# Side-chain changes in a minibinder against a Methanothrix MqsA family antitoxin

Target sequence: MSSVAHDCCCKIGKMREGRHDFMARIEDEIIVIKDVTVLICDTCGEIEYTLEVSREIDRIRKEFLAGRLRARPLAAKEVVFKPQRADSIA

Starting binder sequence: GAKQYVRARYDKKEKRIVLAKLSEGSGSPEQRYSLDLRKMKNPEEAEEGIAYILKLFFNIEESEKVRKFLKEVREAMENMKEDVVEVEMEIN

The target is a type II toxin-antitoxin system MqsA family antitoxin from Methanothrix, possibly a single domain of it, and the binder is a 92-residue minibinder. All structures and outcomes here are computed predictions, with no binding measured.

The target site comprises a loop bearing H6, D7 and C9, a strand from E46 to T50, and a helical surface from L51 to K62, with F22 nearby. The binder's third strand pairs with the target strand through the backbones of R32 and S34. Binder E14, R16 and V18 face the target loop, while Y52, I53, L56 and F57, on the binder's first helix, meet the helical surface. Each mutant is made from, and compared with, the best design up to that point, called the parent.

## S28Q+F57S

With S28Q+F57S in the binder, predicted affinity falls sharply. Binder F57 rests against target F22, S54 and I57, whereas serine only grazes S54. The loop change removes binder S28's hydrogen bond to target E46, and binder R16 also loses its salt bridge to target E48. Stripping a ring from a hydrophobic patch is a plausible cause, but the two changes are not separated.

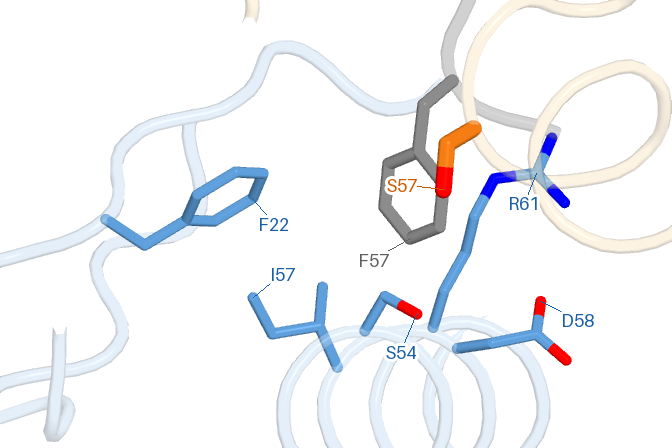
F57S beside target F22, S54 and I57, with the old side chain gray, the new one orange and target residues blue, as in all close-ups. Throughout, dashed lines are the polar contacts of just the one model drawn; some don't hold up in repeat predictions, and the text doesn't count them.

## F57L

The F57L mutant is predicted to be strongly affinity-lowering, and no reliable binding arrangement emerges. Leucine is still hydrophobic, but smaller and branched. The patch formed by target F22, S54 and I57 therefore seems to need the reach or flat face of phenylalanine.

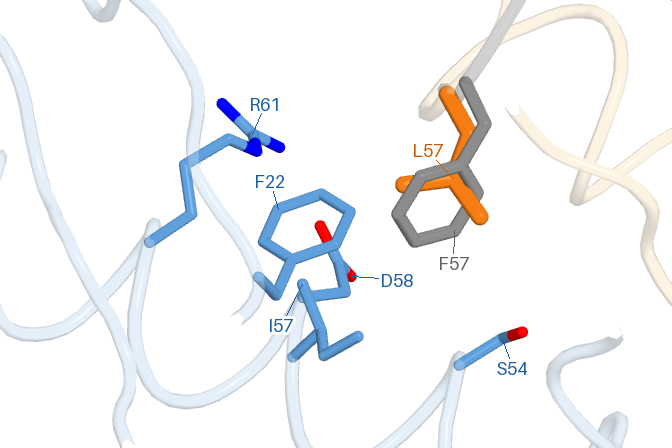
F57L with target F22, S54, I57, D58 and R61.

## E14L+R32E

For E14L+R32E, modelled binding is far weaker than the parent's, and the binder cannot be placed with confidence. In the parent, E14 hydrogen-bonds to the backbone of target D7, and R32 lies against target E46 and E48. Leucine cannot make that side-chain bond, and a glutamate at 32 would probably be repelled by its acidic neighbours. Either change could be responsible.

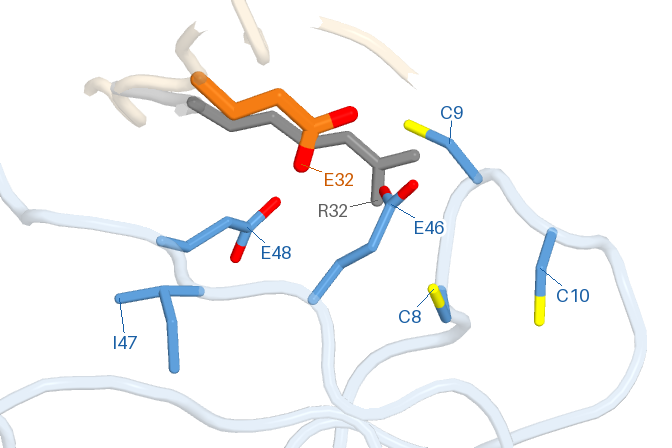
R32E laid onto the parent's pose, near target C9, E46 and E48.

## S34T

S34T against the parent is a tie in predicted binding. Threonine keeps the backbone hydrogen bonds to target Y49 and L51 and, with its extra methyl group, touches target E48 and T50. Meanwhile, binder E14 and R16 lose their bonds to the target D7 backbone, and R16 its salt bridge to target E48. Gains and losses may cancel, or both may matter little.

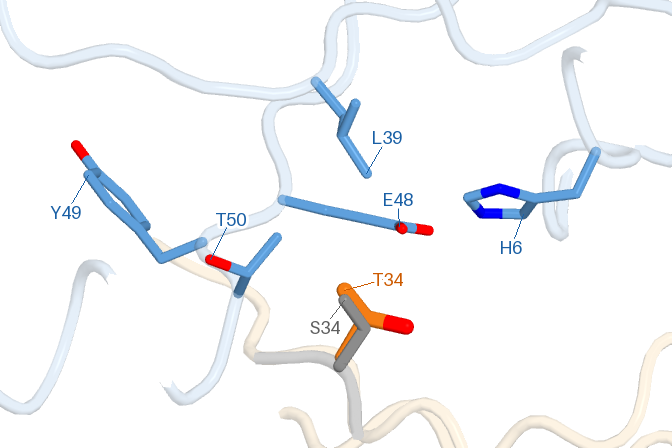
S34T with target E48, Y49 and T50.

## R16D+R32K

The R16D+R32K mutant is expected to bind much worse. Binder K32 maintains the strand pairing and forms a salt bridge with target E46. Aspartate at 16, however, gives up arginine's bonds to target D7 and E48 and only brushes H6. A negative charge near those acidic residues is the likelier liability, although neither change is tested alone.

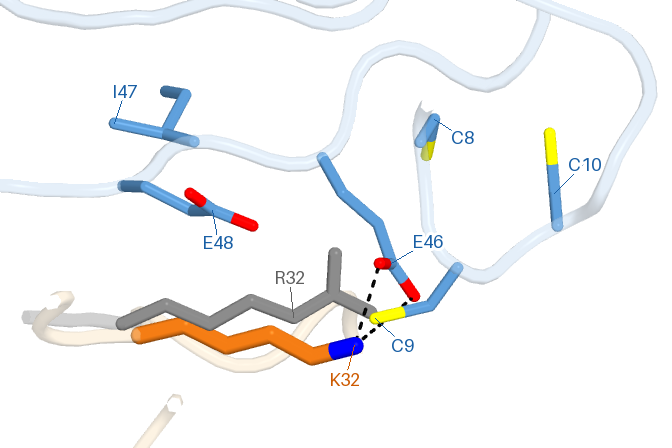
R32K with target E46, I47 and E48.

## R16L+F57I

Introducing R16L+F57I greatly lowers predicted affinity. Binder L16 still touches target H6 but cannot bond to D7 or E48. Binder I57 reaches target S54 but not F22 or I57, and binder Y52 loses contact with target L51. The result agrees with a need for the ring at 57, though R16L may contribute.

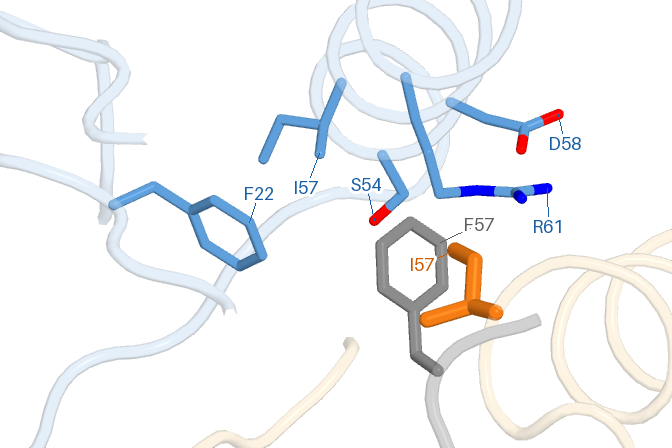
F57I with target F22, S54 and I57.

## S34H

S34H is computed to reduce affinity severely. The backbone pairing survives and the histidine meets target L39 and T50, but binder E14 loses its bond to target D7 and binder R16 its salt bridge to target E48. S34T incurs those losses without penalty, so the bulk of the ring beside the paired strands is the more plausible problem.

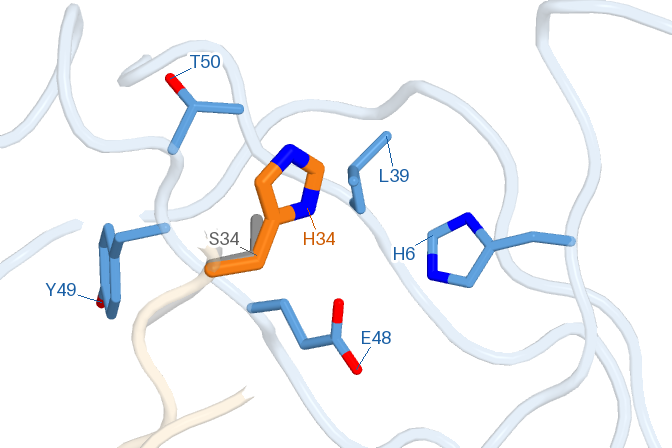
S34H with target L39, E48 and T50.

## Y52F

Predicted binding of Y52F is stronger than the parent's. Removing the hydroxyl from this binder helix residue costs a hydrogen bond to target D58, yet the ring stays against target L51, R55 and D58 and now also meets S54. It may settle more closely against the helix when it has no polar group to accommodate. This mutant becomes the parent.

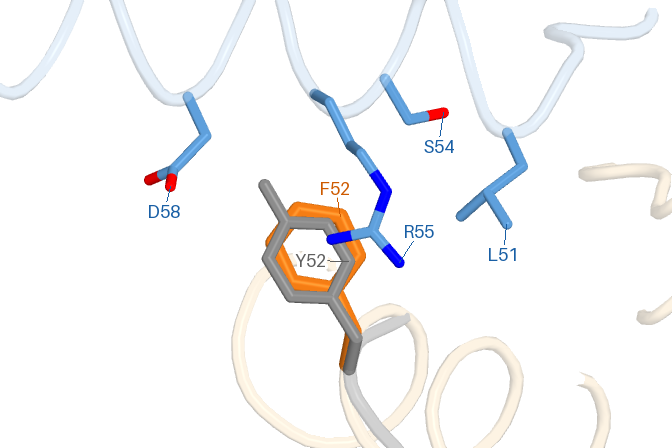
Y52F with target L51, S54, R55 and D58.

## G49A+F57L

Between G49A+F57L and the parent, the predicted advantage lies heavily with the parent, and the mutant has no dependable docked position. Binder G49 lies just within reach of target L51 and R55, where a methyl group might crowd. However, F57L was already damaging alone, and here it removes a ring that also touches target R61, so little can be concluded about G49A.

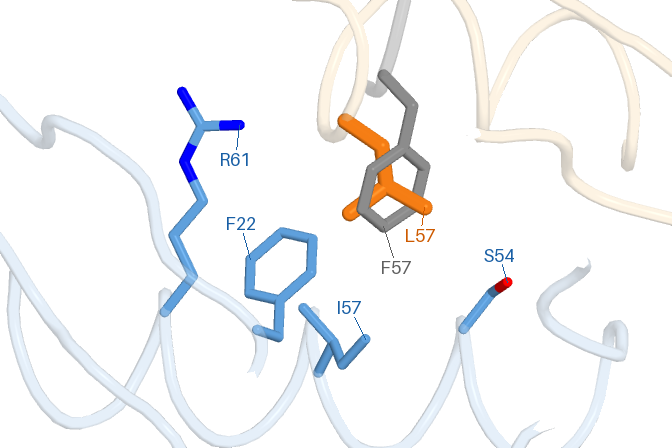
F57L with target F22, S54, I57 and R61.

## R16N

The R16N mutant is predicted to bind about as well as the parent, which is retained. Asparagine on the binder's second strand makes only slight contact with target H6, giving up the bond to the D7 backbone and the salt bridge to E48. Those interactions thus appear dispensable, at least with a neutral polar replacement.

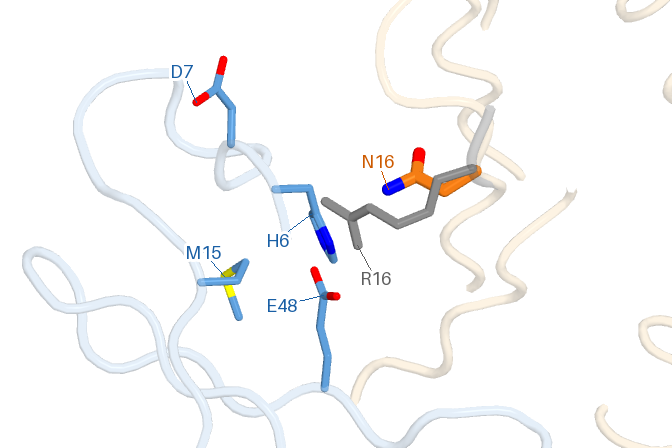
R16N with target H6, D7 and E48.

## V18R+F52N

When V18R+F52N enters the binder, computed affinity drops steeply and the arrangement of the complex becomes uncertain. Binder V18 normally sits against target C9 and E48, and F52 along the target helix. One change puts a long charged chain in place of a compact nonpolar one, while the other replaces a ring with a small amide. Either could disrupt packing.

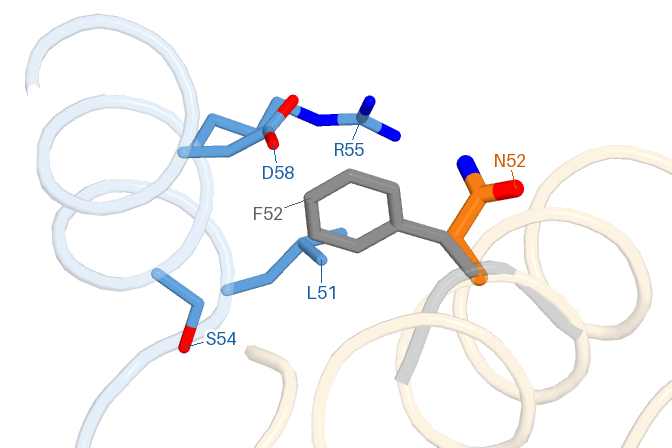
F52N laid onto the parent's pose, beside target L51, S54, R55 and D58.

## R16A

R16A is classed as affinity-lowering in the prediction. Alanine keeps none of arginine's contacts with target H6, D7 and E48. Binder E14 also loses its bond to target D7, although binder R32 gains a backbone bond to target I47. Since asparagine is tolerated, position 16 may prefer a polar side chain long enough to approach the loop, but the contacts explain the difference only weakly.

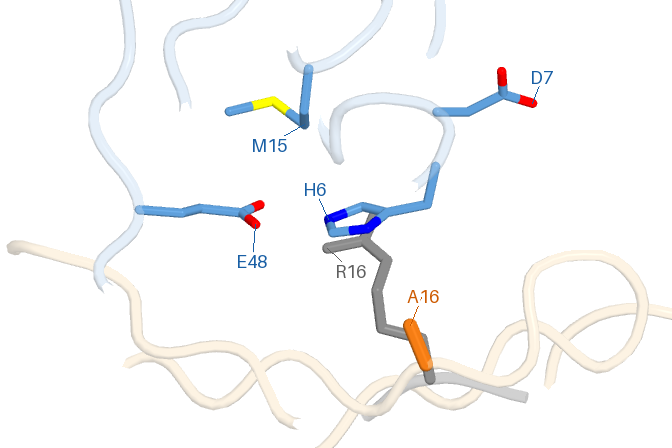
R16A with target H6, D7 and E48.

## E14R+E30L

The modelled binding of E14R+E30L is much weaker than that of the parent. Binder R14 turns a like-charge pairing with target D7 into a salt bridge, but loses glutamate's contact with H6 and its bond to the D7 backbone. Binder L30 only skims target E46 and I47. Farther away, target R61 loses its hydrogen bond with binder L56 and its contact with binder F57. The cause is unresolved, but a new salt bridge evidently does not guarantee a gain.

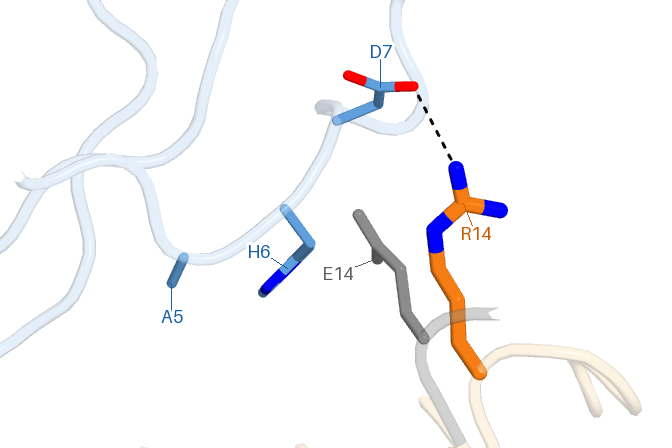
E14R with target A5, H6 and D7.

## L54I

Set against the parent, L54I has the advantage in predicted binding. Neither side chain at this binder helix position makes sustained contact with the target, and the only difference noted is that binder L56 no longer touches target D58. The contacts do not explain the gain, which might arise from packing within the binder. L54I is carried forward alongside Y52F.

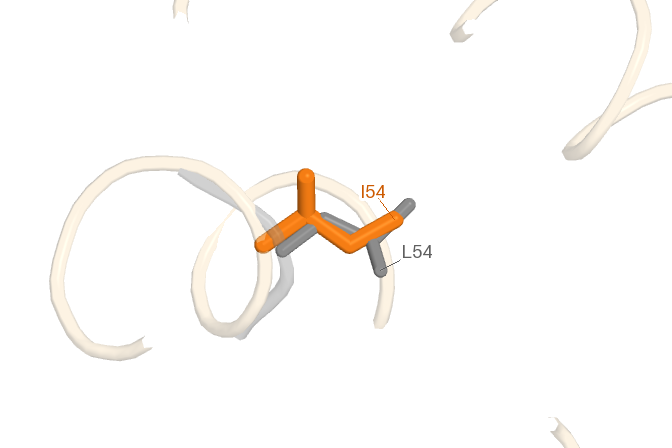
L54I, with no target residue close enough to be drawn.

## R32A

The R32A mutant is expected to bind roughly as well as the parent, and is not adopted. Alanine loses the salt bridge to target E46 and the contacts with C9 and E48, but still touches E46 and makes backbone hydrogen bonds to target I47 and Y49. This strand position seems to contribute chiefly through its main chain.

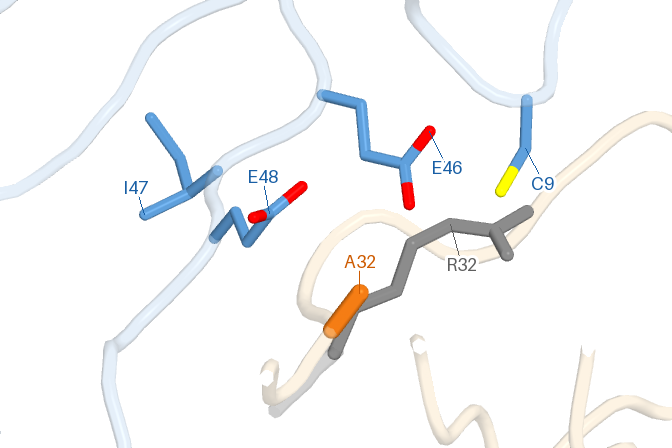
R32A with target C9, E46, I47 and E48.

## S34R

Placing S34R in the binder causes a large fall in predicted affinity. The arginine forms a salt bridge with target E46, but the backbone bond to target L51 is lost and the binder shifts. Binder E14 leaves target H6 and D7, and new contacts, such as binder E45 with target R55, do not compensate. As with histidine, a large side chain appears to suit position 34 poorly.

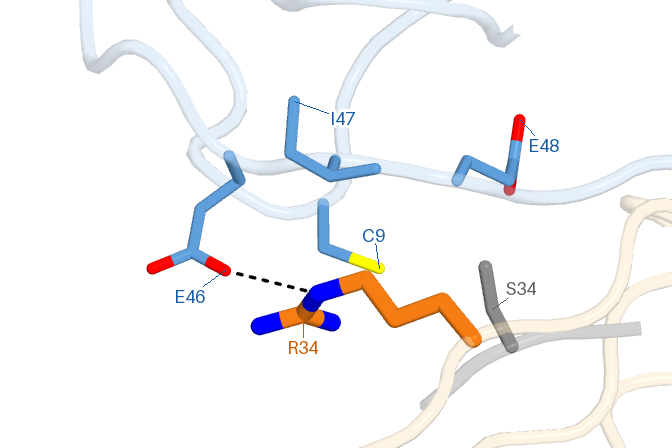
S34R with target C9, E46, I47 and E48, the old binder laid onto the new pose.

## K13R+L56R

K13R+L56R is predicted to enhance affinity. Binder loop position 13 has no lasting target contact before or after. On the helix, binder R56 keeps the backbone hydrogen bond to target R61 and adds packing and a salt bridge with target D58, despite the positive charges of target R61 and K62 nearby. That pairing is the likelier source of the gain, though it is not isolated. Both changes pass into the parent.

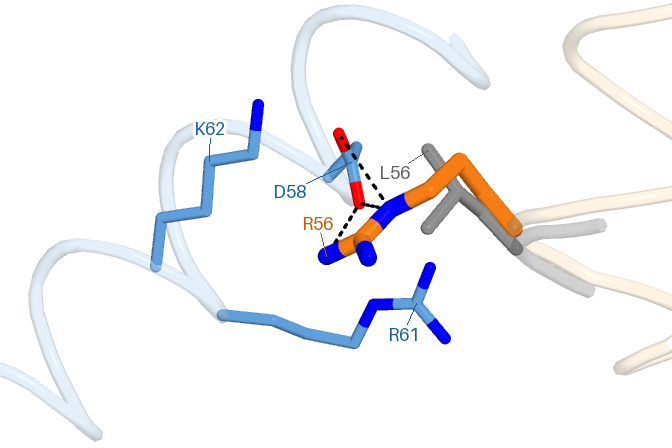
L56R with target D58, R61 and K62.

## Y33F+S34T

For Y33F+S34T, computed binding is on par with the parent's, so neither change is kept. Binder F33 stays against target Y49 and adds S54, while binder T34 again touches target E48 and T50 with the strand pairing intact. Binder R16 trades its bonds to target D7 and E48 for one to H6. The strand appears to tolerate these conservative changes.

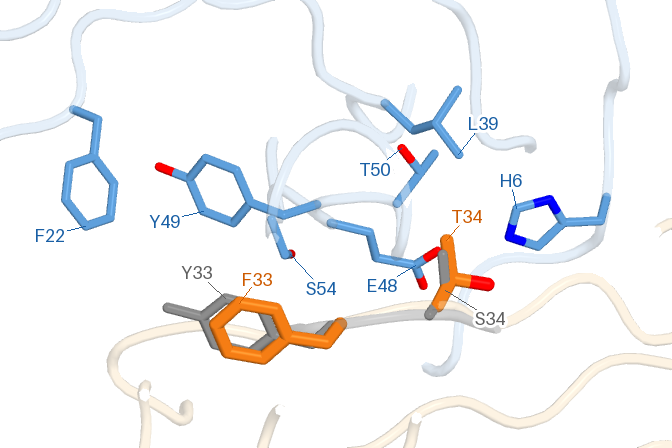
Y33F+S34T with target E48, Y49, T50 and S54.

## S28R

S28R and the parent come out level in predicted binding, and the parent stands. Like serine, arginine in this binder loop makes only marginal contact with target E46, and binder Q31 loses contact with target Y49. An opposite charge nearby seems to offer little unless the side chains actually engage.

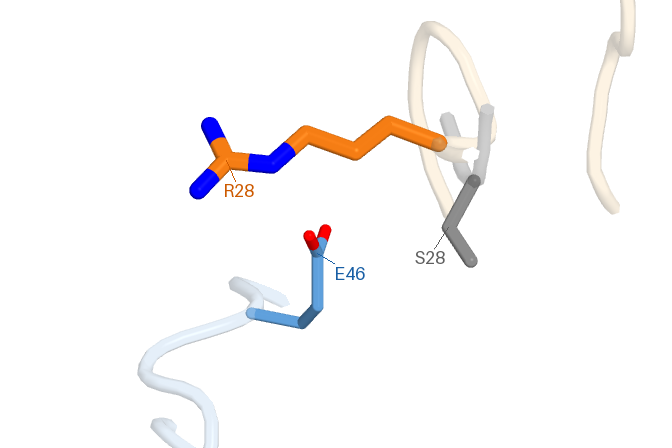
S28R with target E46.

## The final design and what the target favours

The best design carries K13R+Y52F+L54I+L56R. It is predicted to bind far better than the starting binder, through a confidently modelled interface.

Final binder sequence: GAKQYVRARYDKREKRIVLAKLSEGSGSPEQRYSLDLRKMKNPEEAEEGIAFIIKRFFNIEESEKVRKFLKEVREAMENMKEDVVEVEMEIN

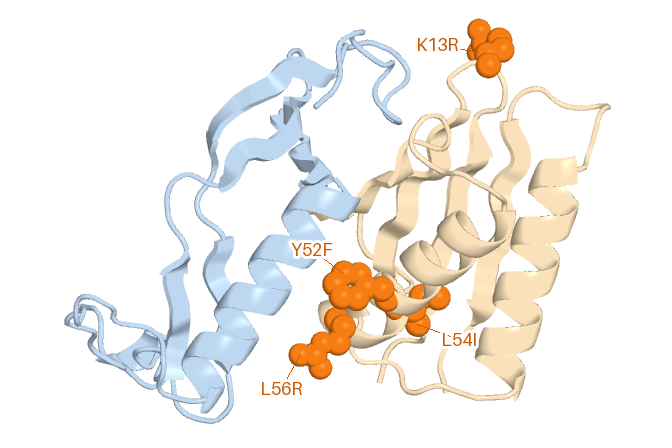
The final complex, with the target pale blue, the binder pale orange and side chains that differ from the start as orange spheres.

Against the target helix, the predictions favour phenylalanine at binder position 57, covering target F22, S54 and I57; every mutant with a smaller residue there fares much worse. They prefer phenylalanine to tyrosine at 52, along target L51 to D58. They also favour arginine at 56, beside target D58, though only as tested with K13R, and isoleucine at 54 for reasons the contacts leave open.

Along the target strand, the predictions favour preserving backbone pairing through binder positions 32 and 34. Position 34 should stay small, as serine or threonine, avoiding histidine and arginine. Position 32 accepts arginine or alanine, and 33 accepts either tyrosine or phenylalanine against target Y49.

Near the target loop, position 16 does better with arginine or asparagine than with alanine. Evidence from paired changes more tentatively supports keeping binder E14 and V18 and avoiding acidic residues at 16 and 32, which face acidic target side chains. Overall, the predictions reward aromatic packing and intact strand pairing more consistently than added salt bridges.